# Side-Chain Swaps in a Minibinder for a Nitroreductase Family Deazaflavin-Dependent Oxidoreductase

## The starting design and how it sits

The target is a nitroreductase family deazaflavin-dependent oxidoreductase from a Chloroflexota bacterium; the sequence used may be one domain of it. The binder is an 81-residue helical minibinder. Both the structures and the outcomes below are computed, not measured: interfaces were modelled, and binding effects were predicted from those models.

Target sequence: MALAGDLEAVLREARELDLTTTGRVTGGPHTVELWFAYQDGHVYFLSGVSSQGRPTDWYRNLRARPSASLRVKDRDIAVEATPFDAPEAADAFVMGLFRRKYGARTVNTWYRGSPHFPVRLRVVG

Starting binder sequence: QLLNDDGFTVEDLRELHEEFARIADEFAEAIERGDTEELVRREAAARPGDGDIRRDPEAQYAFYRRRAEYYRREYLKALAQ

Predicted complex (target, then binder):
């Protein structure tokens, strides 16, 4: 287990991670690669939509079971989905984190005008 | 040259429209052939943040078609100033 400071450095530096959620029907693991942002003990995502306009499977799995795990640079990290403190500001907040991490032009290119859903996970261990 | 709210010129918007339309057409053709593996792998390398979308060729097609249509509309708005 890495020290908390070392873990924060990994989360700040990595460009992407693997998220493993529990399948809401099967109960089995569902692993996806995601862009993410990290700030103050929390990991943030923006979920896209399926061809039918619904949130992704990983998003729906987290809504059903908020406990999940991340793998980043060979580190396994326990997380729990938690509501945003200010849900009405959540999209702008996470978009801002993504713009700072990935570049405003890149984030605008891919996300402006596309449906997307912000997600917050607390790092538990 | 004027920039829209997201920092794009008219030329940027046209190029984005054309690029996303080309990619959407590639996905449509690959889906029709039943041969999407290489195209899915190529576009997954761009990685704008969602493995459930990037691994599903139908979701990829829908995404790129929506992006192409969005940038077409933004381009027309920018021409009107």
């Amino acid at each position: 287990m890495a020290l908390a400071g070392d873990l924060e450095a990994v989360l700040r530096e990595a460009r992407e991670l693997d998220l493993t959620t529990t399948g809401r029907v099967t109960g089995g693991p569902h692993t996806v690669e995601l862009w993410f942002a990290y700030q103050d003990g929390h990991v943030y995502f923006l979920s896209g939509v399926s061809s039918q306009g619904r949130p992704t499977d990983w998003y729906r799995n987290l809504r059903a079971r908020p406990s999940a795990s991340l793998r980043v640079k060979d580190r396994d990290i326990a997380v729990e989905a938690t509501p945003f403190d200010a849900p009405e500001a959540a999209d702008a907040f996470v978009m801002g984190l993504f713009r700072r991490k990935y570049g405003a032009r890149t984030v605008n290119t891919w996300y402006r005008g596309s449906p997307h859903f912000p997600v917050r996970l607390r790092v538990v261990g | 040259q004027l920039l829209n709210d997201d920092g794009f010129t008219v030329e940027d918007l046209r190029e984005l429209h054309e690029e996303f339309a080309r990619i959407a057409d590639e996905f449509a053709e690959a889906i029709e052939r039943g041969d999407t593996e290489e195209l899915v792998r190529r576009e997954a390398a761009a990685r704008p943040g969602d493995g459930d979308i990037r691994r599903d060729p139908e979701a990829q097609y829908a995404f790129y078609r929506r992006r192409a249509e969005y940038y077409r509309r933004e381009y027309l708005k920018a021409l009107a100033q």

The starting design meets the target along two main stretches. Near its N-terminus, binder D6 pairs with target R112, binder D12 pairs with target R105, and binder F8 and F20 rest on the target's 105–110 region. Further along, the loop and short helix from P48 to R55 run beside target strand residues such as E33 and L34, with binder D52 reaching target H30, D57 and W58. Helix 4 of the binder, carrying F63, Y64, R67, Y70 and Y71, covers target W110 and its neighbors.

Each candidate is compared with the baseline, the best design so far. Swaps are carried forward only when a candidate ranks higher than that baseline.

## F8L with A62G

In the binder's N-terminal loop, F8 lies against target R105, N108 and T109. A62, on helix 4, only grazes target S51. This candidate replaces both with smaller side chains.

It ranks lower than the baseline. L8 keeps just a marginal touch on target R105, and G62 has no steady contact. Binder Y71 also loses its hold on target N108 and T109. The loss of the broad aromatic ring at position 8 probably contributes, though the paired swap leaves the shares unsettled.

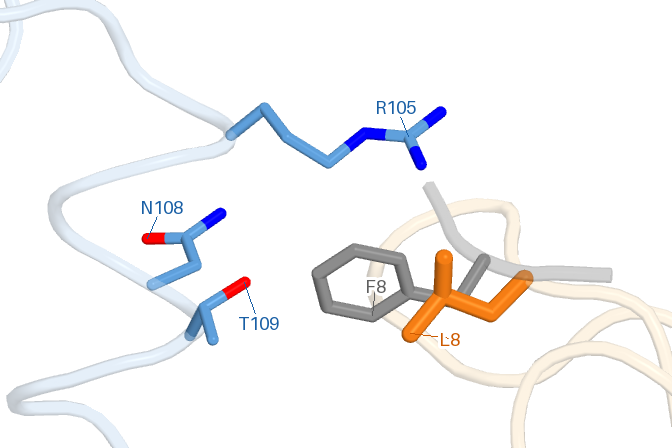
Close-up of the F8L swap, with the old side chain in gray, the new one in orange and target residues R105, N108 and T109 in blue. In every panel, a dashed line is a polar contact in that particular model; the discussion ignores those that don't recur across predictions.

## D12E

Binder D12, on helix 1, forms a salt bridge with target R105. Glutamate keeps the negative charge on a longer side chain.

The swap is predicted to impair binding. Yet E12 still pairs with target R105, and the other changes are small: binder F8 loses its contact with target N108, while binder I53 shifts from target V49 to G48. These contacts do not clearly explain the lower rank.

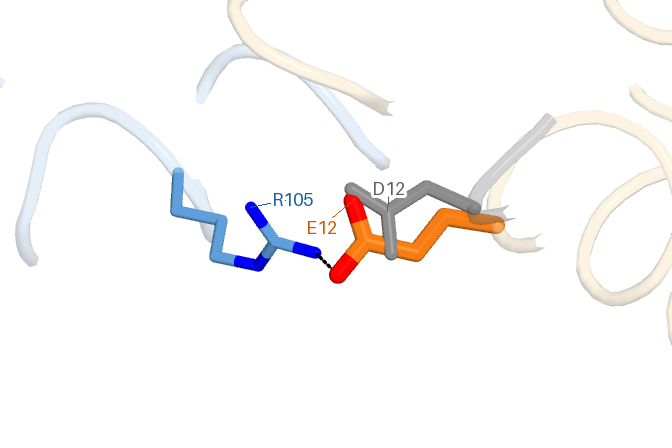
Close-up of the D12E swap beside target residue R105.

## D12E with R67Q

This candidate again places glutamate at position 12, now with a second swap on helix 4. There, the R67 side chain hydrogen-bonds to the backbone of target T109 and R112.

Together the swaps are predicted to be advantageous, and both enter the baseline. E12 keeps its salt bridge with target R105. Q67 bonds to the backbone of target T109, G113 and S114, and also to the S114 side chain. Since D12E alone ranks lower from the same baseline, the gain appears to depend on R67Q, although R67Q is not tested alone. A neutral, polar amide plausibly suits this stretch of backbone and serine.

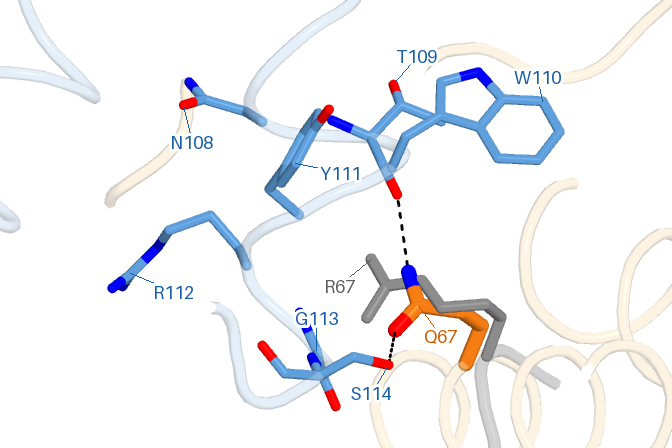
Close-up of the R67Q swap with target residues N108, T109, W110, Y111, R112, G113 and S114.

## E58V with R66E

Both positions are on helix 4. Binder E58 makes slight contact with target S51, while binder R66 hydrogen-bonds to target S114. One swap removes a charge; the other reverses one.

The pair is predicted to be strongly damaging. V58 gains a fuller contact with target S51, but E66 only brushes target G113, S114 and P115. Nearby, binder Q67 loses its bond to the S114 side chain and Y71 its contact with target T109. Loss of polar contacts around S114 may matter, but the two swaps cannot be separated.

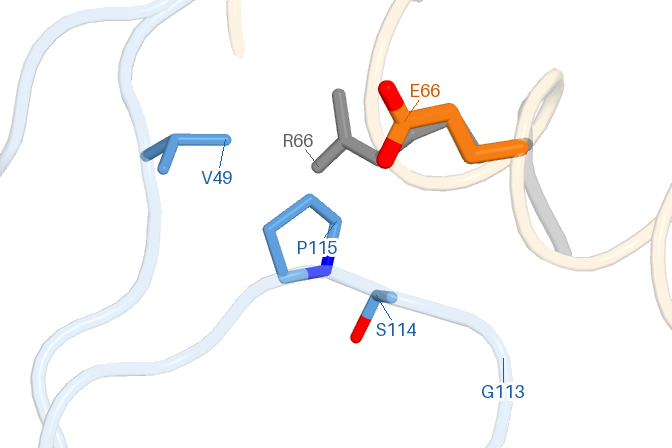
Close-up of the R66E swap near target residues V49, G113, S114 and P115.

## A59L with F63L

Binder A59 and F63 are a helical turn apart on helix 4. A59 sits on target S50, and F63 covers target W110 and S114.

With leucine at both positions, the candidate ranks far lower. L59 still meets target S50, but L63 reaches only W110. At the other end of the interface, binder D6 loses its backbone hydrogen bond to target N108, and F8 loses contact with N108 and T109. The missing ring at position 63 may weaken the fit to tryptophan, though this pair alone does not isolate it.

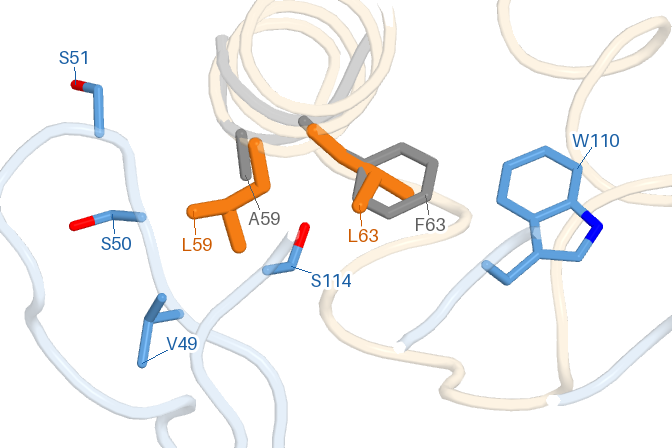
Close-up of the A59L and F63L swaps with target residues V49, S50, S51, W110 and S114.

## A46N

Binder A46, at helix 2, makes only marginal contact with target W110. Asparagine adds a polar side chain.

The swap is predicted to improve binding, and N46 joins E12 and Q67 in the baseline. The backbone of N46 now hydrogen-bonds to target W110, while binder D50 gives up a bond to the backbone of target G48. Because the new bond comes from the binder's backbone, the contacts do not show what the asparagine side chain itself contributes.

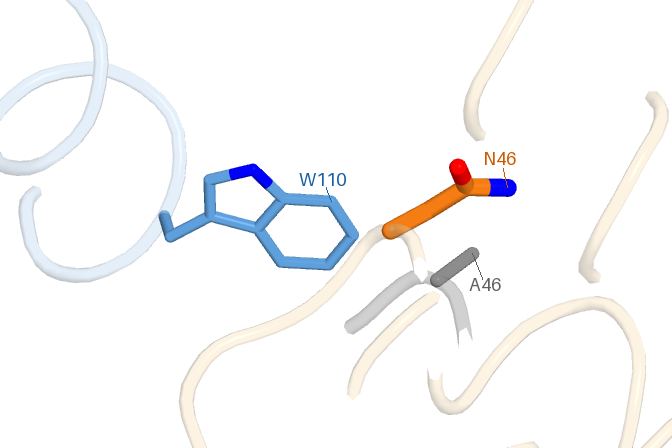
Close-up of the A46N swap beside target residue W110.

## G7D with P48L

Binder G7, in the N-terminal loop, lightly touches target R105. Binder P48, in the loop after helix 2, sits among target W35, W110 and Y111.

This candidate ranks lower. D7 still offers only a light touch on R105, despite its opposite charge, and L48 retains little more than a trace of contact with W110. Binder R47 picks up target W35, which does not make up the difference. Loss of proline's contact with the aromatic cluster is a likely factor, but G7D may also contribute.

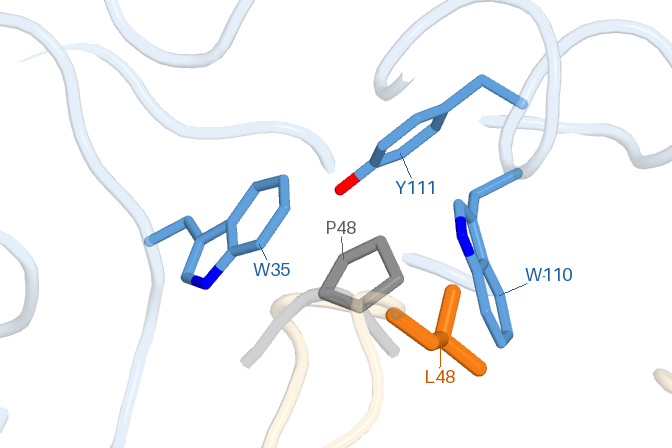
Close-up of the P48L swap with target residues W35, W110 and Y111.

## D52K with A59Y

On helix 3, the binder D52 side chain hydrogen-bonds to target H30 and to the backbone of target D57 and W58. It also touches T56 and W58, and its negative charge lies close to that of D57. A59 on helix 4 rests on target S50.

Swapping in lysine and tyrosine is predicted to be severely damaging. K52 loses the hydrogen bonds and only skims target V32 and D57, while neighboring binder D50 loses its contact with target L34 and its bond to W58. Y59 adds contact with V49. Replacing a negative side chain with a positive one probably disrupts the polar network, though Y59 may share the blame.

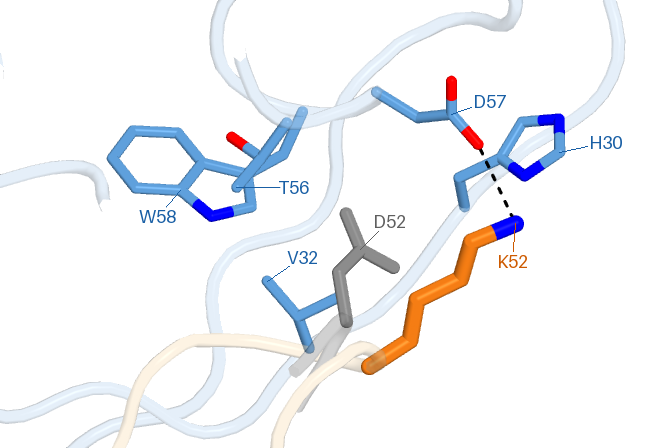
Close-up of the D52K swap with target residues H30, V32, T56, D57 and W58.

## D56S

Binder D56, in the loop before helix 4, makes faint contact with target S50 and S51. Serine is smaller and uncharged.

The swap is predicted to be tolerated, with a rank about equal to the baseline's, and it is not adopted. S56 has no steady target contact, and binder R66 loses its bond to target S114. With so little contact at position 56 to begin with, a small effect is unsurprising.

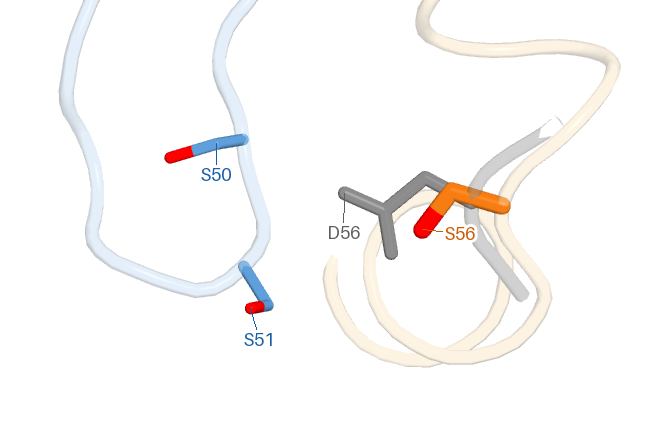
Close-up of the D56S swap near target residues S50 and S51.

## F63M

Here F63, the binder's helix 4 phenylalanine on target W110 and S114, is changed alone. Methionine is still hydrophobic but lacks a ring.

The candidate ranks lower. M63 stays on W110 but loses S114; binder D6 loses its backbone bond to target N108, and R66 its bond to S114. An aromatic side chain seems better matched to this site than a flexible one.

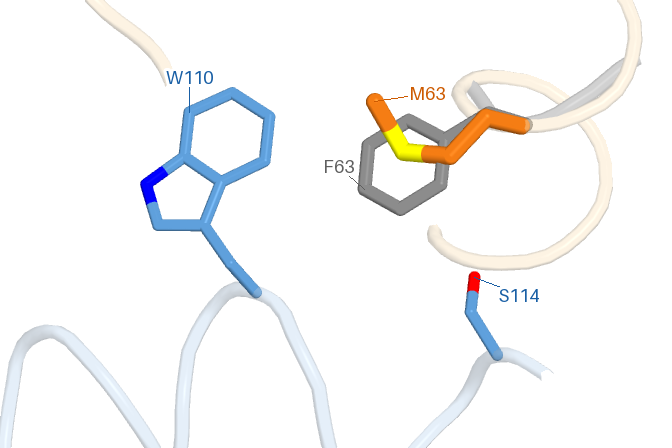
Close-up of the F63M swap with target residues W110 and S114.

## R54M

Binder R54, on helix 3, forms salt bridges with target E16 and E33. Methionine has a long side chain but no charge.

Binding is predicted to be impaired. M54 has no steady target contact, and a regained bond from binder D50 to the backbone of target G48 does not offset the loss. The likely reason is simple: a neutral side chain cannot pair with two acidic residues.

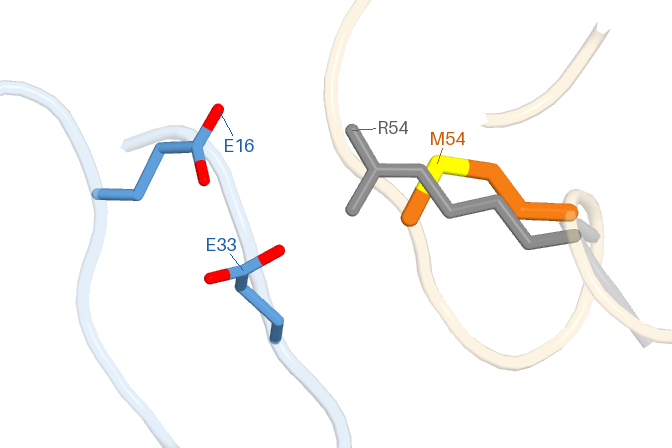
Close-up of the R54M swap with target residues E16 and E33.

## R47I with A59Y

Binder R47, in the loop after helix 2, lies against target W110, and A59 again covers target S50. The swaps bring in a branched hydrophobic residue and a large aromatic one.

The candidate falls far below the baseline. I47 remains on W110, while Y59 touches V49 and S50 and hydrogen-bonds to the backbone of target P55. Several contacts are gained and few lost, so the contact picture does not explain the large drop, nor does it show which swap is responsible.

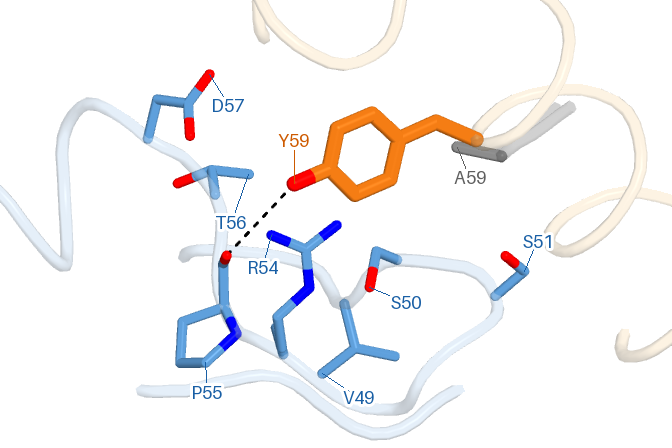
Close-up of the A59Y swap with target residues V49, S50, S51, R54, P55, T56 and D57.

## F20N

Binder F20, on helix 1, rests on target T109 and W110. Asparagine is smaller and polar.

This swap is predicted to be damaging. N20 has no steady contact with the target, and binder R66 and Q67 each lose a hydrogen bond at target S114. Losing a hydrophobic ring beside tryptophan is the probable cause.

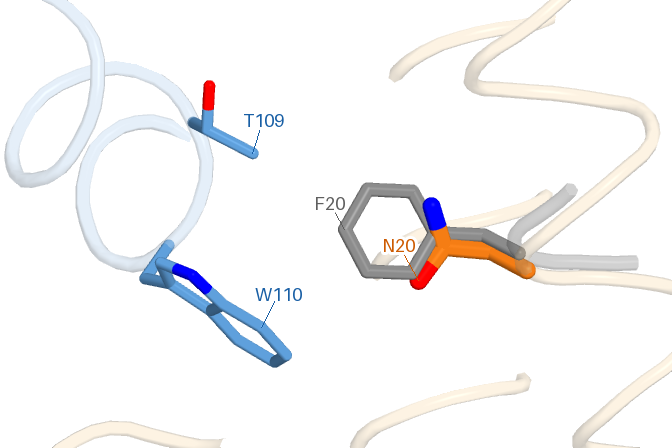
Close-up of the F20N swap with target residues T109 and W110.

## G51D

Binder G51, at the start of helix 3, shares a backbone-to-backbone hydrogen bond with target E33. Aspartate adds a negatively charged side chain there.

The rank is about the same, so glycine stays. D51 keeps the backbone bond, adds a side-chain bond to the E33 backbone and touches V32. It also brings its charge close to that of E33, which may cancel the benefit of the added contacts.

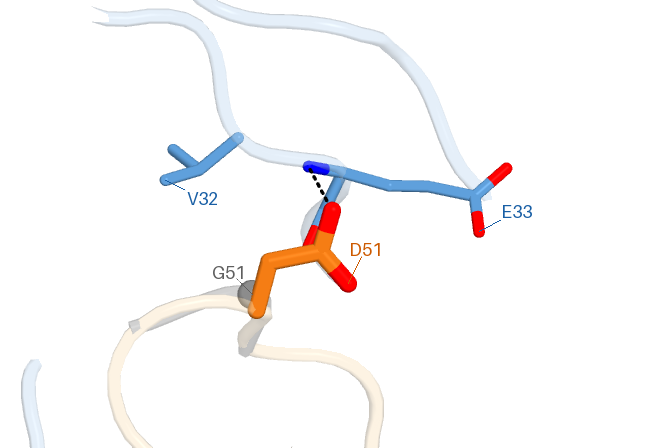
Close-up of the G51D swap with target residues V32 and E33.

## D52I

Binder D52 is now changed alone, putting its bonds to target H30, D57 and W58 at stake. Isoleucine is hydrophobic and uncharged.

The candidate ranks far lower. I52 only grazes target V49 and T56. Binder D50 loses its contact with L34 and its bond to W58, and binder G51 loses its backbone bond to E33. A hydrophobic side chain cannot replace aspartate's hydrogen bonds, which likely accounts for much of the drop.

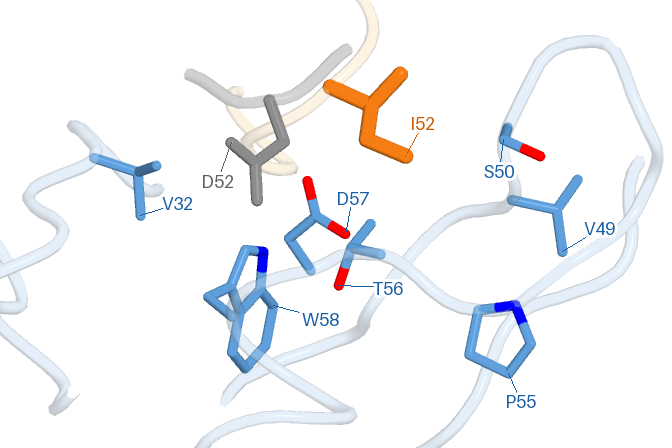
Close-up of the D52I swap with target residues V32, V49, S50, P55, T56, D57 and W58.

## A59L

Binder A59, the helix 4 alanine on target S50, is changed to leucine with no partner swap.

The larger side chain is predicted to be tolerated, leaving the rank essentially unchanged, and alanine is retained. L59 still rests on S50, and binder D50 regains a bond to the backbone of target G48. The added bulk brings no new target residue into contact at this position, consistent with the flat result.

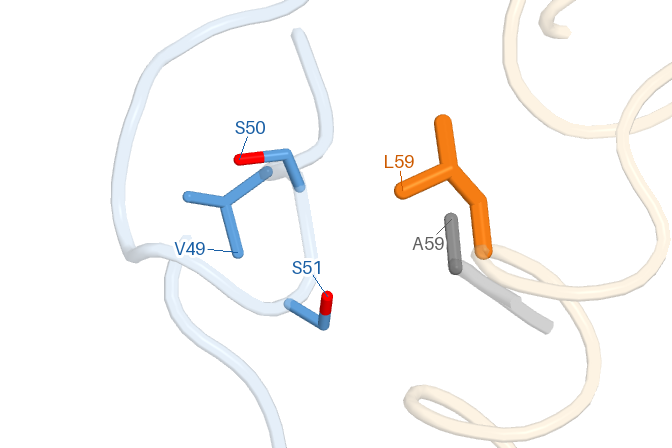
Close-up of the A59L swap with target residues V49, S50 and S51.

## The best design

The best design carries D12E, R67Q and A46N, and is predicted to rank far higher than the starting design. Its modelled interface is confident, but whether it binds is unknown.

Final binder sequence: QLLNDDGFTVEELRELHEEFARIADEFAEAIERGDTEELVRREAANRPGDGDIRRDPEAQYAFYRRQAEYYRREYLKALAQ

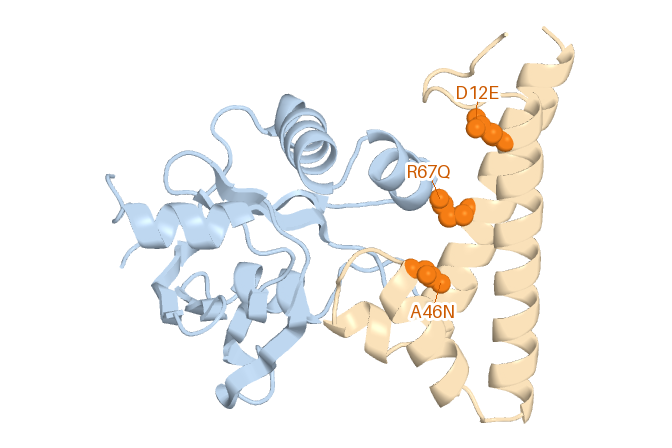
The whole final complex, with the target in pale blue, the binder in pale orange and the side chains that differ from the start as orange spheres.

## What this target wants from a binder

The predictions favor aromatic side chains against the target's W110 region. F20 and F63 are the clearest cases: asparagine at 20 and methionine at 63 each rank lower alone, and leucine at 63 appears in a far weaker pair. F8 and P48 probably belong to the same surface, but their replacements were tested only alongside other swaps.

Charge needs to be placed with care. An aspartate at position 52 is strongly favored, since isoleucine alone and lysine in a pair both rank far lower. Its hydrogen bonds to H30 and the D57–W58 backbone seem to outweigh the nearby like charge of D57. A positive residue at 54 suits target E16 and E33. At position 12, either acidic residue can pair with R105, but glutamate ranks lower alone and is part of an improvement only with Q67.

Around target S114, glutamine at 67 is favored in that combination, while an acidic residue at 66 is a risk not yet separated from E58V. Asparagine at 46 is favored, for reasons the contacts only partly show.

Other positions look more forgiving. Serine at 56, aspartate at 51 and leucine at 59 change little. Tyrosine at 59 deserves caution, as both pairs containing it rank far lower, though it was never tested alone. Overall, the predictions favor keeping the aromatic cover and the D52 and R54 contacts intact, and avoiding swaps that trade them for side chains of the wrong charge or polarity.